Mutations in a minibinder against an ABM domain-containing protein

The target was an ABM domain-containing protein from Actinomycetota.

Target sequence: MMATQVVRHFSSAVDPSDVDRVRRLFLEDVRPAFAGLPGCLGIELLINVTSNAGGLVDGMAMSRWESREAMDDALASRGVQEALVRITQFLRQEPVTRTFEVTA

Starting binder: NQEALEDFFRALMRAFRRALDALQRFLKAVRRALRRFFPGFNGHLEREFRDFRNRLYDLLNRIVFRILQRFREYLERRRARQ

Predicted complex (target, then binder):
Amino acid sequence: MMATQVVRHFSSAVDPSDVDRVRRLFLEDVRPAFAGLPGCLGIELLINVTSNAGGLVDGMAMSRWESREAMDDALASRGVQEALVRITQFLRQEPVTRTFEVTA
Amino acid sequence: NQEALEDFFRALMRAFRRALDALQRFLKAVRRALRRFFPGFNGHLEREFRDFRNRLYDLLNRIVFRILQRFREYLERRRARQ
Repeated sequence: MMATQVVRHFSSAVDPSDVDRVRRLFLEDVRPAFAGLPGCLGIELLINVTSNAGGLVDGMAMSRWESREAMDDALASRGVQEALVRITQFLRQEPVTRTFEVTA
Repeated sequence: NQEALEDFFRALMRAFRRALDALQRFLKAVRRALRRFFPGFNGHLEREFRDFRNRLYDLLNRIVFRILQRFREYLERRRARQ
């Protein structure tokens, strides 16, 4: 049987004045660090379009993978780890991560 | 204070890269030892190793976040005194 696909959510919040800089960093560093890694089916940056308490902008990086193993190996790569640290300098909330199996 | 935060981040990134190098060498050695001494549990053992590794990376990232948060708070307190 084929391995089950998984989706990972990486959620946090940033200062509104940093949103454009975070978007550029995502496109220039995060997406290239994920692209070409075995089993990566894509990664997207999502912004909460409803109201956010506390004056911060909620966002999430959502990535999809061919298998749990592929995701775990990719998250252990130097490129992904360095990209995560570059993003972390803008985070105003400790990131929350969740991983889901695609069952339907 | 933006210049100070950028200088701090550059130094932190340099330290983080060194920590990554050391962690990768350590994890490689652990995996090699596990494969040598536990050949009959490859599938299960590989899953356990992978989980252990990823927990260590999660911890490191949490530490980085907290260091940056504390430095930012320090700069805000210093600025408020001026």

All structures and outcomes here were computed, and none has been tested by experiment.

The first design carried Arg17→Leu/Asn61→Gln. On the binder's first helix, Arg17 had formed a salt bridge with target Glu82, while on the second, Asn61 had hydrogen-bonded to target Gln81. Predicted affinity was essentially unchanged, and the starting binder remained the incumbent. Leu17 still touched Glu82, and the longer Gln61 also reached the backbone of Gln81 and Leu84, perhaps offsetting the lost charge pair.

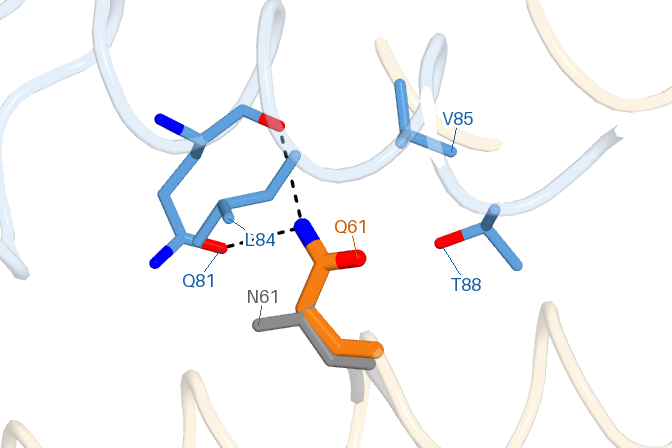
Asn61→Gln near target Gln81, Leu84, Val85 and Thr88, with the old side chain gray, the new one orange and target residues blue. Throughout, dashed lines are the polar contacts of just the one model drawn; the text follows the consensus of the predictions, so the two can differ.

Tyr57→Met/Leu68→Phe changed two second-helix residues, which had lain against target Ala76 and Gln81, and against Thr88, respectively. This design was predicted to bind better and became the incumbent. Met57 kept the tyrosine's partners, Phe68 rested on Gln89, and binder Arg72 gained a hydrogen bond to the backbone of target Leu91. A flexible methionine and a broader ring may have fitted more closely, though neither was tested alone.

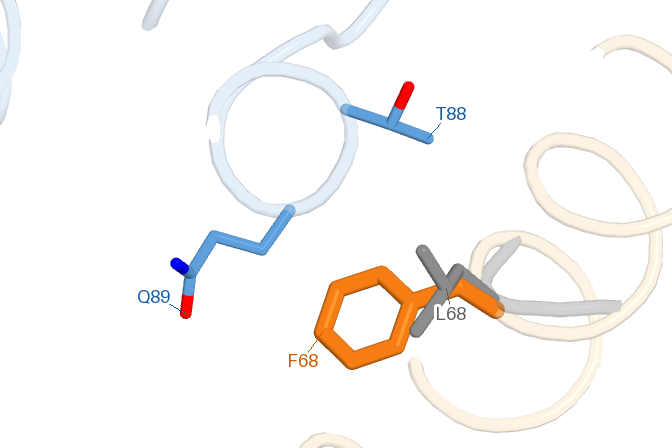
Leu68→Phe with target Thr88 and Gln89.

In Met13→Leu/Gln69→Ala, the first-helix methionine had touched target Glu82, Val85 and Arg86, whereas the second-helix glutamine had no lasting partner. The design scored level with the incumbent and was set aside. Leu13 only grazed Val85, suggesting that the methionine's reach was not essential.

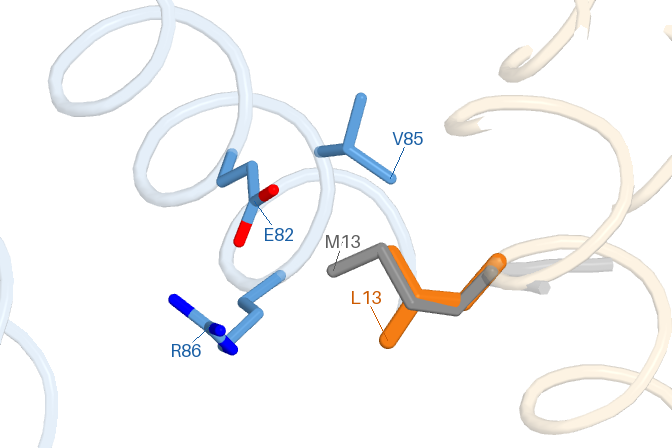
Met13→Leu with target Glu82, Val85 and Arg86.

Asp21→His/Phe68→Tyr replaced a first-helix aspartate paired with target Arg78 and the ring lying on target Gln89. Predicted affinity decreased sharply. His21 touched Arg78 without a salt bridge, Tyr68 met Thr88 and Gln89, and binder Phe9 lost its hold on Val85, Arg86 and Gln89. Either the missing charge or the added hydroxyl could have been responsible.

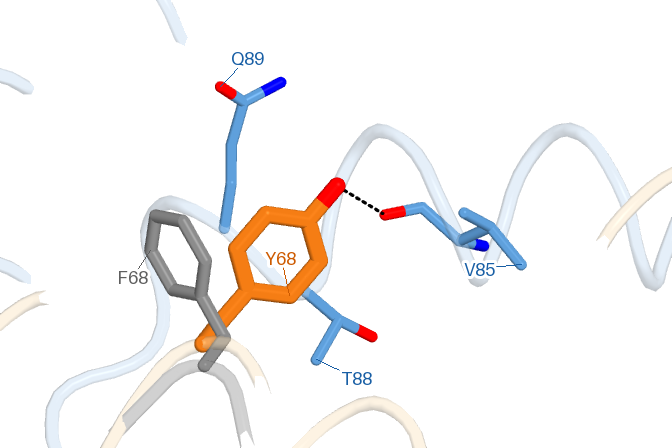
Phe68→Tyr with target Val85, Thr88 and Gln89.

Next came Asn54→Lys/Arg72→Gln, both on the second helix. Asn54 had hydrogen-bonded to the backbone of target Asp72, and binder Arg72 to the backbone of target Gln89 and Leu91. The design was predicted to bind far worse, and no reliable placement emerged. Backbone hydrogen bonds depend on side-chain length and geometry, so either mutation might have removed an anchor.

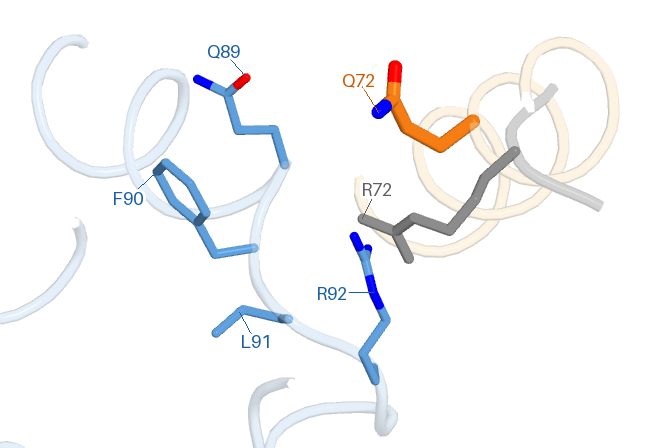
Arg72→Gln with target Gln89, Phe90, Leu91 and Arg92.

Gln2→Ile/Glu76→Arg altered opposite ends of the binder, where Gln2 had brushed target Arg21 and Glu76 had made no consistent contact. Predicted binding hardly moved, and the incumbent stayed. Neither new residue engaged the target, as might be expected outside the interface.

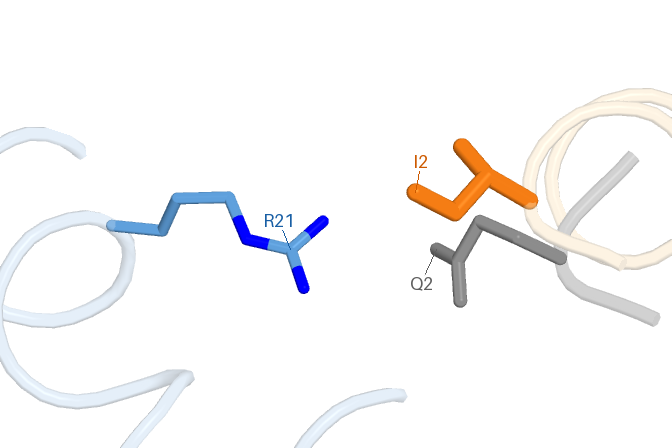
Gln2→Ile with target Arg21.

The design Asp21→Gln/Phe65→Trp/Gln69→Val took away the aspartate facing target Arg78, a second-helix ring nestled among target Thr88, Leu91, Gln93, Glu94 and Pro95, and an unengaged glutamine. It scored far below the incumbent. The complex was too uncertain for contacts to be read, though the lost charge and the bulk of tryptophan were both plausible causes.

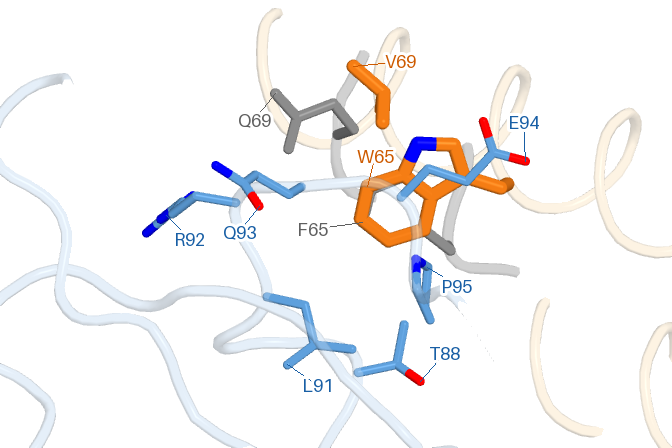
Phe65→Trp and Gln69→Val with target Thr88 and Leu91 through Pro95.

Met13→Gln/Arg17→Lys/Asp21→Glu changed three first-helix residues that had contacted target Glu82, Val85 and Arg86, paired with Glu82, and paired with Arg78, respectively. Predicted affinity held about steady, and the mutations were not kept. Gln13 and Lys17 made only glancing contacts, but Glu21 preserved the bridge to Arg78, hinting that this was the more important charge pair.

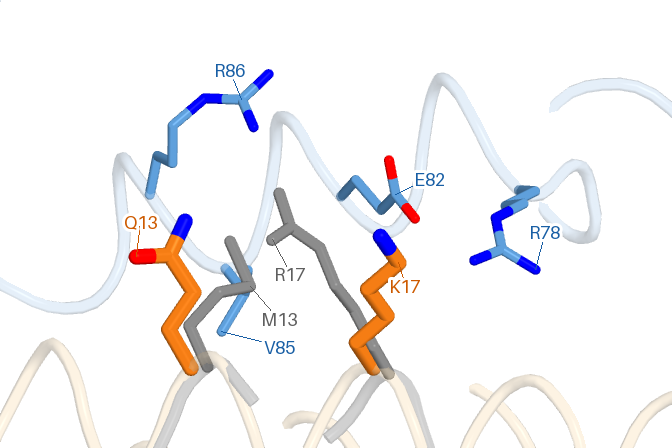
Arg17→Lys and Met13→Gln with target Arg78, Glu82, Val85 and Arg86.

Phe9→Leu/Gln24→Met/Asn61→Gln followed. On the first helix, Phe9 had covered target Val85, Arg86 and Gln89, and Gln24 had hydrogen-bonded to Arg78; on the second, Asn61 had contacted Gln81 and Leu84. The combination was predicted to strengthen binding and became the incumbent. Leu9 only skimmed the ring's former partners, Met24 lay along Arg78, and Gln61 again added a bond to the Gln81 backbone. That bond and nonpolar contact with the arginine's long side chain may have helped, but their shares could not be separated.

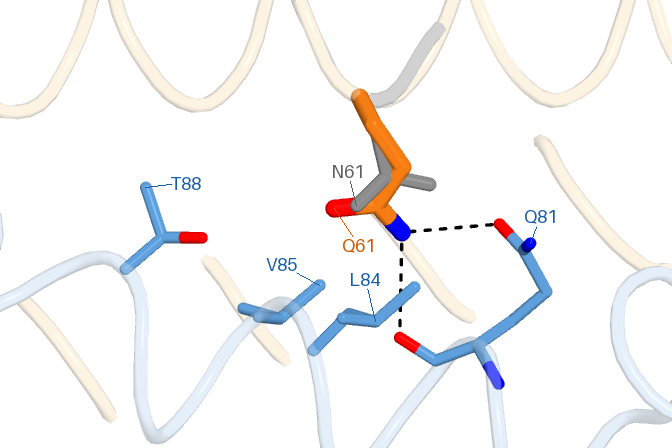
Asn61→Gln with target Gln81, Leu84, Val85 and Thr88.

Leu45→Gln/Met57→Tyr changed a second-helix leucine with no regular target contact and the methionine on target Ala76 and Gln81. This pair was predicted to weaken binding greatly. The binder settled in a different position, with Tyr57 hydrogen-bonded to the backbone of target Leu75 and binder Met13 and Phe16 losing contacts. The rigid ring may have favored that arrangement, or the polar Gln45 may have disturbed the binder's own packing.

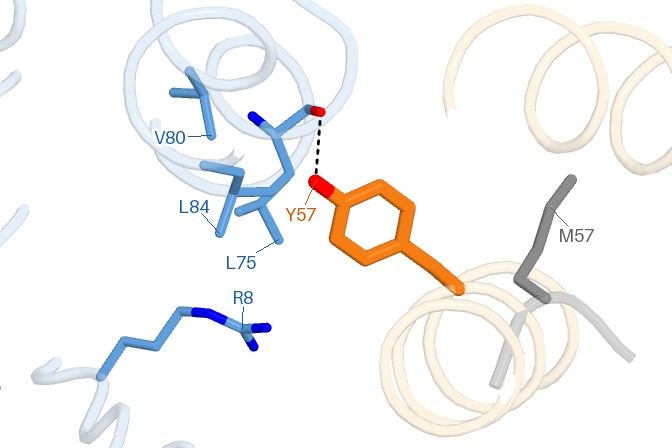
Met57→Tyr with target Arg8, Leu75, Val80 and Leu84, the old binder overlaid on the new pose.

With Asp21→Arg/Glu46→Leu, the partner of target Arg78 reversed its charge, and a second-helix glutamate that had not engaged the target became nonpolar. The design fell far below the incumbent in predicted affinity. Neither new residue held the target, and binder Met13 came away from Glu82, Val85 and Arg86. Replacing attraction with repulsion probably loosened the first helix.

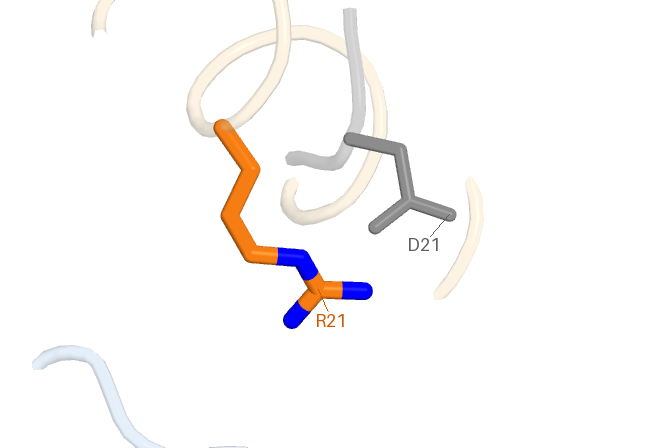
Asp21→Arg, with the old binder overlaid on the new pose and no target residue near enough to draw.

Ala11→Arg/Asp21→Arg/Met57→Tyr combined a change at a noncontacting first-helix alanine with changes to the residues facing target Arg78 and target Ala76 and Gln81. It was predicted to bind much worse. Neither arginine found a partner, and the binder moved, putting Tyr57 against target Leu75. The charge reversal and the ring could both have contributed.

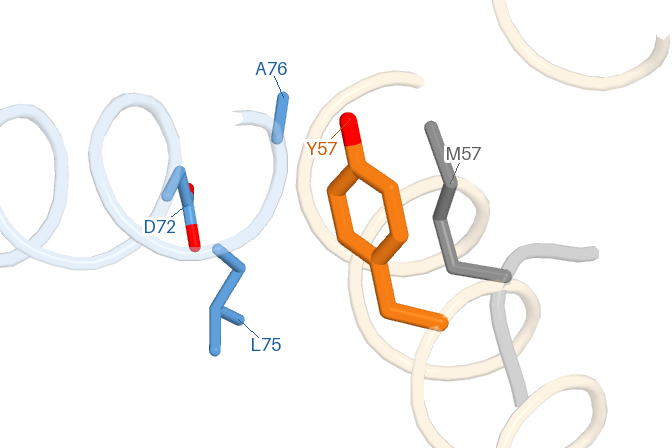
Met57→Tyr with target Asp72, Leu75 and Ala76, the old binder overlaid on the new pose.

In Glu6→Arg/Pro39→Gly/Met57→Tyr, only the methionine had consistently touched the target, at Ala76 and Gln81; Glu6 sat on the first helix and Pro39 in the connecting loop. The design scored about even with the incumbent, which was retained. Arg6 and Gly39 stayed clear of the target, while Tyr57 kept the methionine's partners. Tyrosine could evidently be accommodated in some backgrounds, although the contacts did not explain why.

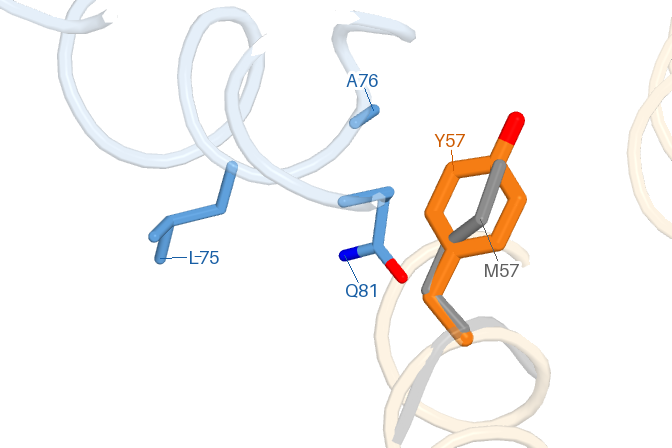
Met57→Tyr with target Leu75, Ala76 and Gln81.

Arg17→Leu/Met57→Tyr removed the salt bridge to target Glu82 along with the methionine against target Ala76 and Gln81. A large decrease in affinity was predicted. The binder shifted, with Leu17 on Gln81, Tyr57 bonded to the Leu75 backbone, and Met13 parted from its usual neighbors. Each mutation had been tolerated elsewhere, so the loss may have arisen from their combination in this background.

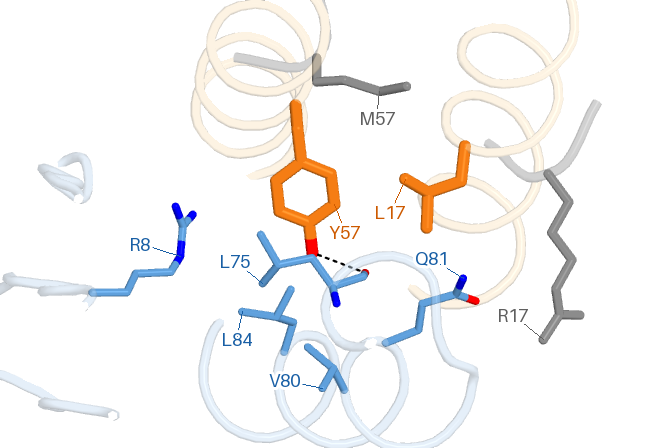
Met57→Tyr and Arg17→Leu with target Arg8, Leu75, Val80, Gln81 and Leu84, the old binder overlaid on the new pose.

Asp21→Arg/His44→Glu altered the aspartate paired with target Arg78 and a second-helix histidine without a stable partner. Predicted binding was much weaker. Glu44 did not engage the target, and binder Arg21 sat close to the like-charged Arg78. Met24 lost its contact with that arginine and Gln61 its bond to the Gln81 backbone, consistent with repulsion unsettling the neighborhood.

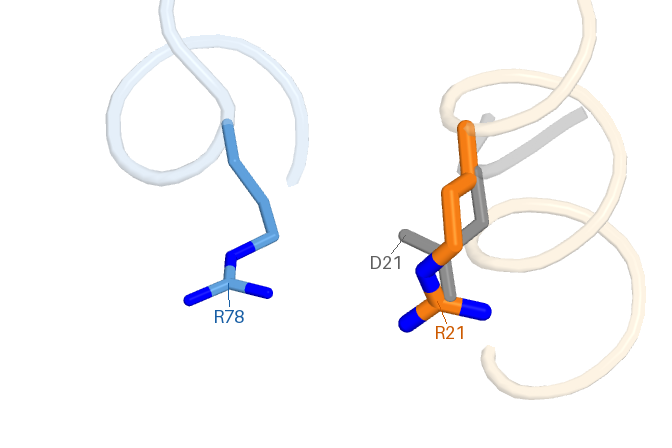
Asp21→Arg with target Arg78.

Arg17→Leu/Leu60→Phe replaced the partner of target Glu82 and a second-helix leucine that had stayed off the target. The design scored well below the incumbent, a large loss. Leu17 touched Arg78, Gln81, Glu82 and Val85, and Phe60 reached Gln81 and Val85, but binder Met13 and Phe16 lost contacts. The new nonpolar pair may have displaced existing packing rather than adding to it.

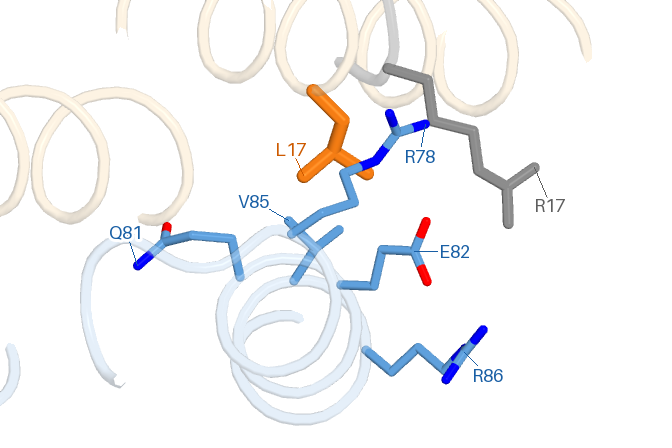
Arg17→Leu with target Arg78, Gln81, Glu82, Val85 and Arg86.

The best design overall carried Phe9→Leu/Gln24→Met/Tyr57→Met/Asn61→Gln/Leu68→Phe. It was predicted to bind better than the starting binder, with a confidently modelled interface.

Final binder: NQEALEDFLRALMRAFRRALDALMRFLKAVRRALRRFFPGFNGHLEREFRDFRNRLMDLLQRIVFRIFQRFREYLERRRARQ

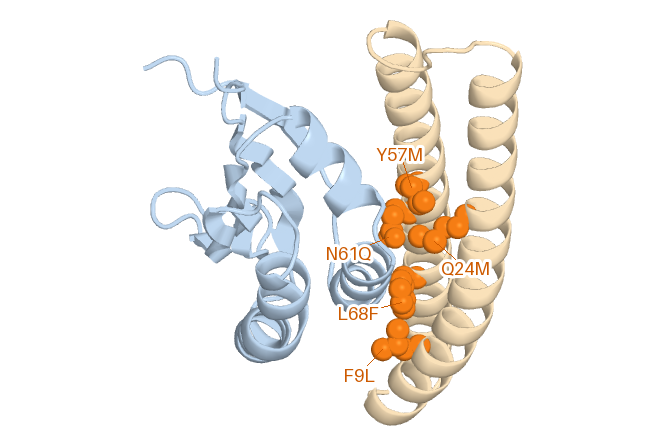
The whole final complex, with the target pale blue, the binder pale orange and side chains that differ from the start as orange spheres.

The predictions favored an acid at binder position 21, opposite target Arg78. Aspartate and glutamate both served, while every design with histidine, glutamine or arginine there scored far lower, though always alongside other mutations. The improved designs brought in methionine at 24 beside Arg78, methionine at 57 over Ala76 and Gln81, glutamine at 61 to bond with Gln81, and phenylalanine at 68 by Gln89. Binder Phe16 and Val64, never varied, supplied nonpolar contact with target Val85, and Arg50, Arg53 and Arg66 met the target's acidic Asp73 and Glu94.

The predictions also favored leaving binder Phe65 against the target's Leu91 to Pro95 loop and keeping the backbone hydrogen bonds of binder Asn54 and Arg72, although that evidence came from combined mutations. Positions 9 and 13 accepted smaller or different side chains. Leucine at 17 and tyrosine at 57 were tolerated only in some backgrounds, and larger rings at 60, 65 and 68 appeared only in much poorer designs. The clearest thing to avoid was a positive charge facing target Arg78.